Side-chain changes in a minibinder against Brassica napus BnaC04g22280D

The starting design is a 91-residue minibinder, modelled against the BnaC04g22280D protein of Brassica napus, or possibly one domain of it.

Target: MHANNIMLMSKIDNEEAAANVDEIMEKTDAVLLARGSPGVDQKKMIDKASALGIPIVTAIQILVGQTTDDDLTNAVLDCTTDCVMLLLT

Starting binder: SLLKFFKKKGELAKKDGRVFAFLFENGGNIYLFIPLKPSALGIAPALNADSNFKPMTAEELKAFFKDIRNKFKGDKKIDSFIDQIEKILDQ

In silico complex, binder last:
Amino acid sequence: MHANNIMLMSKIDNEEAAANVDEIMEKTDAVLLARGSPGVDQKKMIDKASALGIPIVTAIQILVGQTTDDDLTNAVLDCTTDCVMLLLT
Amino acid sequence: SLLKFFKKKGELAKKDGRVFAFLFENGGNIYLFIPLKPSALGIAPALNADSNFKPMTAEELKAFFKDIRNKFKGDKKIDSFIDQIEKILDQ
């Protein structure tokens, strides 16, 4: 499915996507993980993408002012995440 | 949902050279996209070719982080988070 000039990034943001994650990760070039993804175990997604060598993009809502001790923030802080997307609004 | 973007070989710019970060607007939201590892820098040339993404130099990114710190002065978690991002980018 890969053309040299096209990269696919798959957002795992709901229970259905999480249930199909093996198929998604087989065909995707990167995964996007964000808070507010009901039915998604973020640590499991991070561990699976890391084990498969799939780049991880982590979306963080930095300007909300909420303190978060969660798997996504920890993945950025411990250098597991390949790219961070900061939602500024 | 599925996002498409072009992949191209890239490199992570160091603090003393260049930091690839991109500002873009979508659906009334503003995002800052920061590649942290060489594995993510293959995205940067494709994002730079997309008119919806506005690239930032290392100096612009530092200034942007200074503004965020000032806006949330006293918030230790935001400061610590930005400290860690800047440390990663320094490597």

The binder's second strand pairs with the target's strand from Val84 to Leu88. Just past it, binder Lys37 and Ser39 make polar contacts with target Asp82. The binder's first helix lies along target Met7 and Met9, while its third and fourth helices cover a hydrophobic surface that includes target Ile62, Leu63, Val76 and Leu77.

All structures and binding effects here are computed estimates, not measurements. Each mutant is built on and compared with the best design so far, the incumbent. Residues belong to the binder unless marked as the target's.

1. In the L2F/L32E mutant, the predicted hold on the target is much weaker. Phe2 keeps target Ser10 but loses target Leu8. Glu32 preserves the backbone pairing with target Leu86, yet its side chain now rests only on target Leu88. A carboxylate among leucines is a plausible cost, though either change could be responsible.

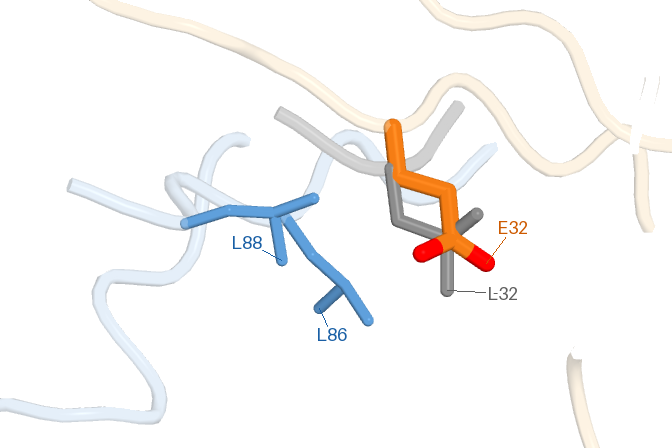
L32E beside target Leu86 and Leu88, with the old side chain gray, the new one orange and target residues blue. Dashes in these pictures mark polar contacts in a single prediction; a bond that most other predictions lack is treated as absent in the text.

2. Put simply, L32W is predicted to leave the binder sticking about as before, so the incumbent stays. Trp32 keeps the backbone pairing but stops packing against target Leu86 and Leu88. New contacts elsewhere, such as Ile68 with target Leu88 and Phe72 with target Ile62, may compensate.

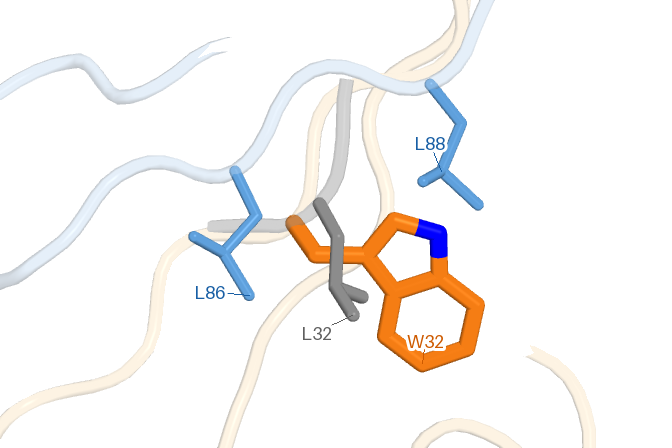
L32W with target Leu86 and Leu88.

3. If L2K/L36E is made, the binder is expected to bind far worse. The model cannot place this mutant reliably, so its contacts are unknown. Leu2 lay against target Leu8 and Ser10, and Leu36 against target Val84. Glu36 would bring negative charge near target Asp82, which could hurt, but the two changes cannot be separated.

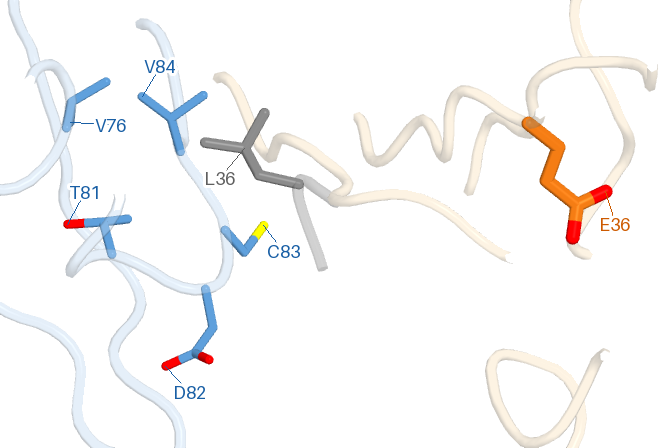
L36E, laid onto the earlier design's pose, with target Val76, Asp82 and Val84.

4. Computed for F5Y/Y31E: tighter binding, making this the new incumbent. Phe5 had a backbone hydrogen bond to target Met7 and packed against it and target Met9, whereas Tyr5 only grazes the latter. Glu31 touches target Met85 and Leu87, as Tyr31 did. The first helix loses contacts, while Ile68 gains target Leu88 and Ile88 gains target Leu77. That shift may help, but neither change can be credited alone.

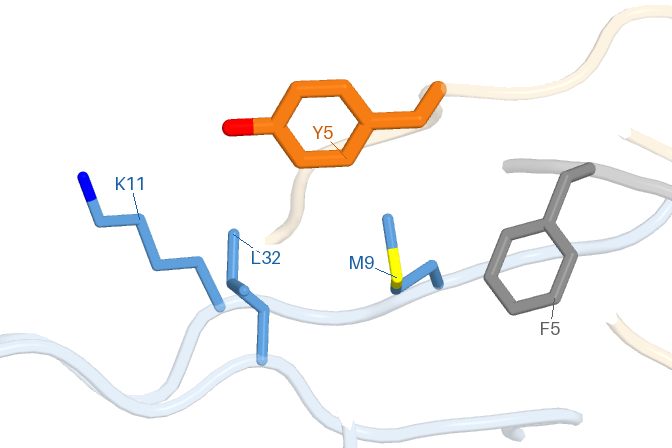
F5Y, with the old binder laid onto the new pose, near target Met9, Lys11 and Leu32.

5. With F6L/K9V, the binder is expected to bind less tightly. Phe6 only brushed target Ile6 and Met7, and Leu6 makes no lasting contact. Position 9 stays off the target as either lysine or valine. So little changes at the interface that the contacts hardly explain the loss.

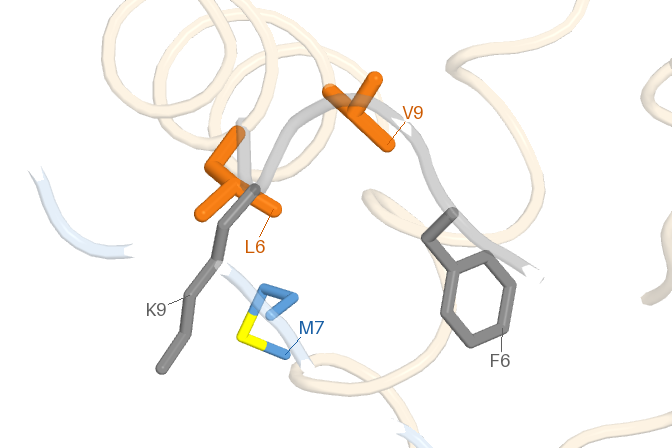
F6L/K9V, with the old binder laid onto the new pose, near target Met7.

6. In the E31L mutant, the modelled grip is weaker. Glu31 lay against target Met85 and Leu87, and Leu31 keeps only the latter. Leucine looks like a natural match for such neighbours, but its branched shape may cover the methionine less well.

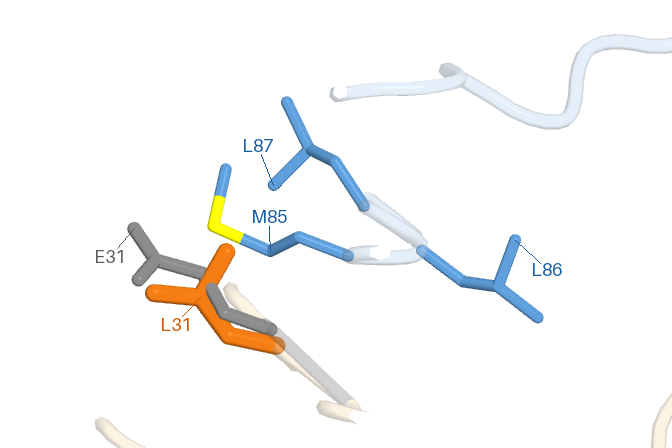
E31L with target Met85, Leu86 and Leu87.

7. F81D, in short, is predicted to make the binder stick far less tightly. Phe81 fills a patch formed by target Ile60, Ile62, Thr73, Val76, Leu77 and Leu86. Asp81 just skims target Thr73. A short, charged side chain presumably leaves that greasy surface unfilled and is costly to shield from water.

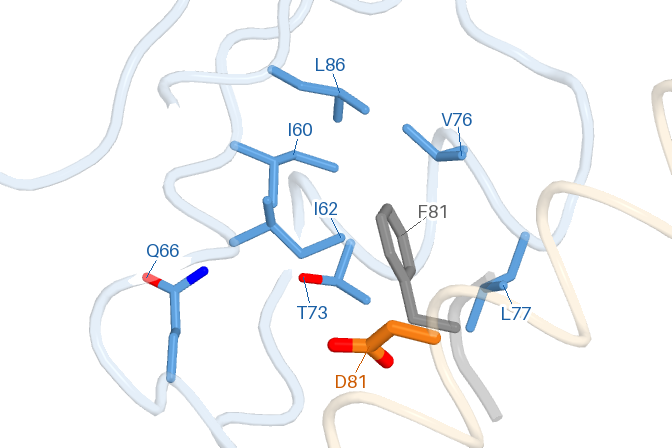
F81D with target Ile60, Ile62, Thr73, Val76, Leu77 and Leu86.

8. Make K77I, and the binder is expected to bind worse. Lys77 lightly touched target Gln66 and Thr68, while Ile77 packs against target Thr67. Elsewhere, Ile43 and Ile68 lose packing. This polar target loop may offer little reward for a hydrophobic side chain.

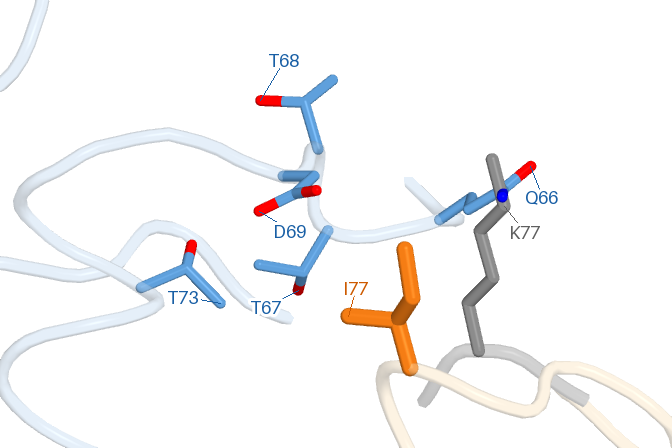
K77I with target Gln66, Thr67, Thr68 and Asp69.

9. Computed for L32F: much weaker binding. The backbone pairing holds, but the side chain moves from target Leu86 to target Leu88. Ile68 loses that same leucine, and Phe81 and Ile88 also shed contacts. The ring may disturb neighbouring packing, although size alone cannot be the reason, since the larger tryptophan was tolerated in the starting design.

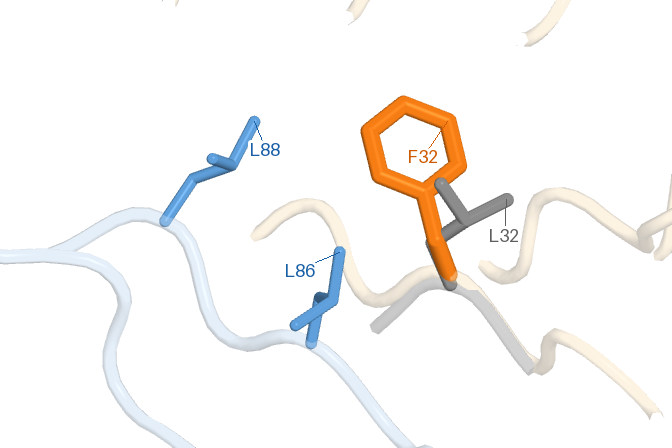
L32F with target Leu86 and Leu88.

10. With D75F/I88E, the binder should bind far less tightly, according to the prediction. Asp75 hydrogen-bonded to the backbone of target Gly65, which the side chain of Phe75 cannot do; it leans on target Val64 instead. Glu88 keeps target Cys79 but loses target Leu77, and Lys37 loses its salt bridge to target Asp82. Both polar and hydrophobic contacts suffer, so either change may be at fault.

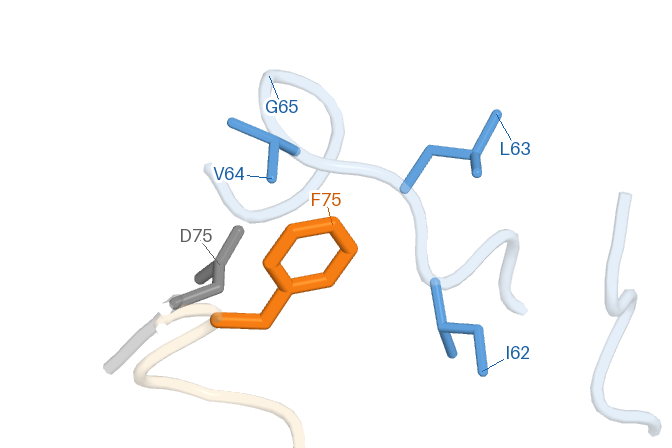
D75F with target Ile62, Leu63, Val64 and Gly65.

11. In the I68L mutant, the predicted hold is about the same, and the incumbent stays. Either side chain packs against target Leu88, although Ile88 loses target Leu77 in the mutant. The site apparently accepts both branching patterns at this size.

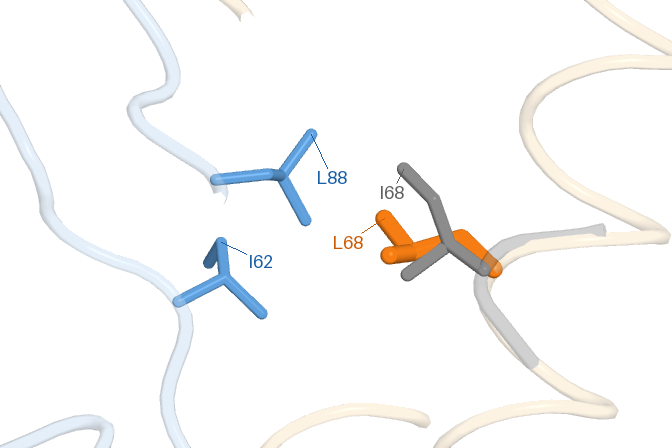
I68L with target Ile62 and Leu88.

12. Put simply, E31W loosens the predicted binding. Trp31 keeps target Met85 and Leu87 and adds target Ala59 and Leu86. Meanwhile Phe33 loses target Val57, Ile68 loses target Leu88 and Ile88 loses target Leu77. The broad ring may win local contact at the expense of the overall fit.

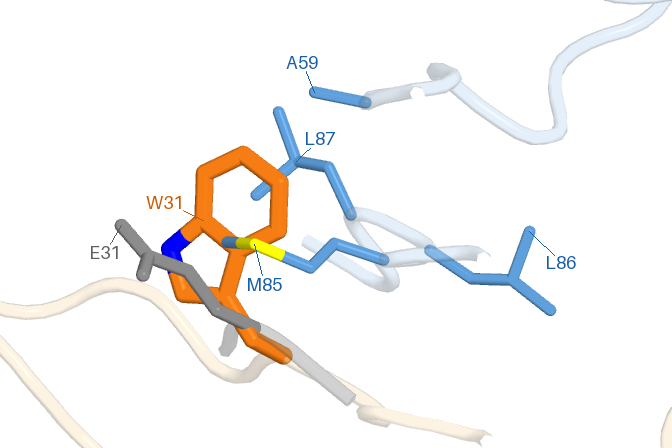
E31W with target Ala59, Met85, Leu86 and Leu87.

13. If F6L is made alone, the binder is expected to bind worse. The light touch of Phe6 on target Ile6 and Met7 disappears again. This change could therefore account for the loss in mutant 5 without K9V, though such slight contacts leave the reason unclear.

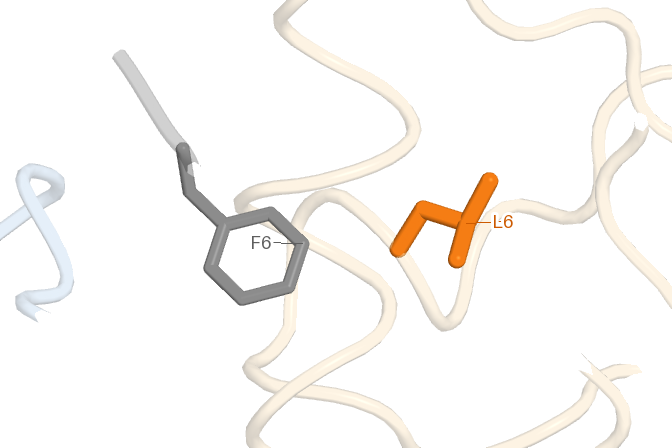
F6L, with the old binder laid onto the new pose and no target residue close enough to draw.

14. Computed for I85F: far weaker binding. Ile85 only grazed target Val76 and Leu77, whereas Phe85 packs against target Val76 and Val84. Ile78, on the same helix, loses target Ile62. The ring may be too bulky to let this helix sit as it did.

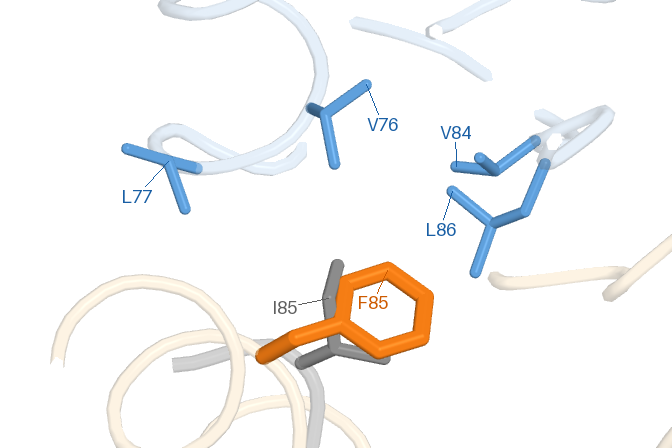
I85F with target Val76, Leu77, Val84 and Leu86.

15. With K77E, the binder is expected to bind more tightly, and this becomes the incumbent. Glu77 brushes target Gln66 and Thr68, as Lys77 did, and also target Thr67. No new hydrogen bond or salt bridge explains the gain. Given the isoleucine result, this edge may prefer a polar residue, with glutamate better suited electrostatically.

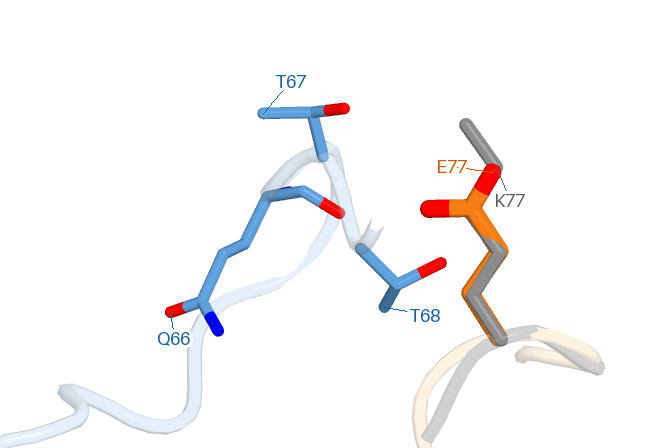
K77E with target Gln66, Thr67 and Thr68.

16. In the I78L mutant, the computed hold is weaker. Leu78 still touches target Ile62, as Ile78 did, but Phe81 loses its contact with that residue. Unlike position 68, this site seems sensitive to branching, perhaps because it shares a partner with the Phe81 ring.

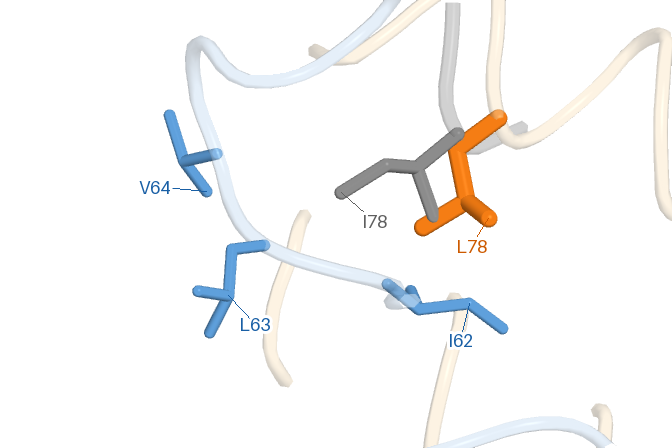
I78L with target Ile62, Leu63 and Val64.

17. E31A, simply put, is predicted to make the binder stick much less tightly. Glu31 rests on target Met85 in this incumbent, while Ala31 touches only target Leu87. Ile68, Phe72 and Phe81 also lose packing, despite new hydrogen bonds to target Thr89. Reaching the methionine may help, but tryptophan reached it too, so the contacts only partly explain the preference for glutamate.

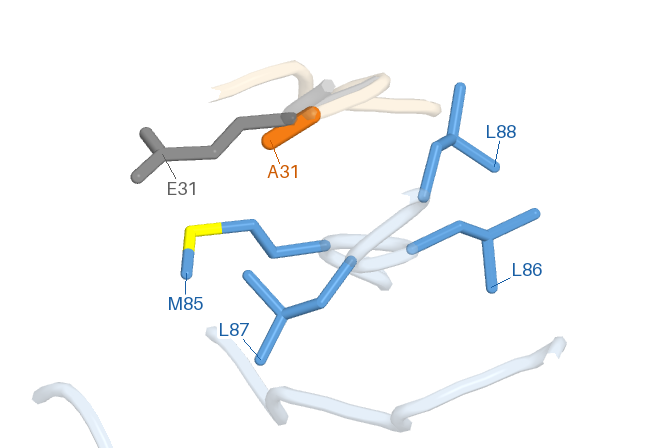
E31A with target Met85, Leu86, Leu87 and Leu88.

18. If F64Y/I78K is made, the model expects far worse binding. Phe64 packed against target Leu88, while Tyr64 has no stable contact. Lys78 leaves target Ile62 for target Leu88. Both changes add polar groups to a hydrophobic region, and their separate costs are unknown.

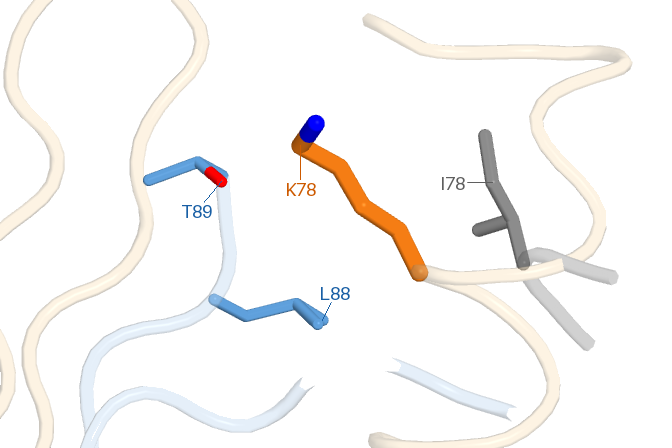
I78K, with the old binder laid onto the new pose, near target Leu88 and Thr89.

19. Computed for I34R: much weaker binding. Ile34 paired its backbone with target Val84 and packed against target Val84 and Leu86. With arginine, no trustworthy bound arrangement emerges. A long, charged side chain probably cannot be accommodated in this hydrophobic part of the strand pairing.

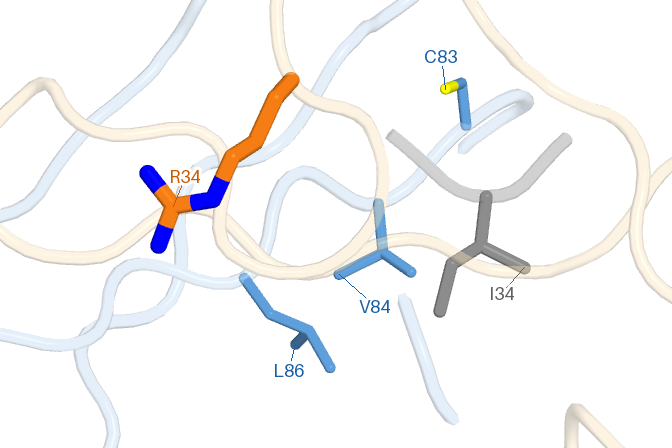
I34R, laid onto the earlier design's pose, with target Cys83, Val84 and Leu86.

The best design overall is mutant 15, which carries F5Y/Y31E/K77E. It is predicted to bind far better than the starting design, and its interface is modelled with confidence.

Final binder: SLLKYFKKKGELAKKDGRVFAFLFENGGNIELFIPLKPSALGIAPALNADSNFKPMTAEELKAFFKDIRNKFKGDKEIDSFIDQIEKILDQ

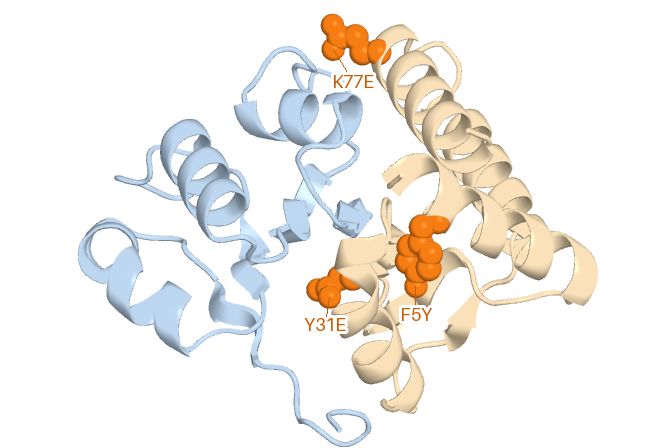
The final complex, with the target pale blue, the binder pale orange and the side chains that differ from the start as orange spheres.

So what does this target want? The predictions favor a strand paired along its edge, with binder Ile30, Leu32, Ile34 and Leu36 making backbone bonds to target Leu88, Leu86, Val84 and Asp82, respectively. Aliphatic side chains suit these positions, while Phe33 covers target Val57, Cys83 and Met85. Lys37 and Ser39 supply polar partners for target Asp82, though neither was varied.

From the helices, the predictions favor the aromatic Phe81 on the patch around target Ile60, Ile62 and Val76, supported by isoleucines at 78 and 85. Phe64, Phe72 and either isoleucine or leucine at 68 cover target Leu88. Glutamate does best of the residues compared at 31 and 77, and phenylalanine beats leucine at 6 despite little contact.

They argue against charge at hydrophobic positions such as 34 and 81, phenylalanine at 32 or 85, and hydrophobic replacements at 31 or 77. Extra contact at one residue is a poor guide here, because several mutants gain it while losing packing elsewhere.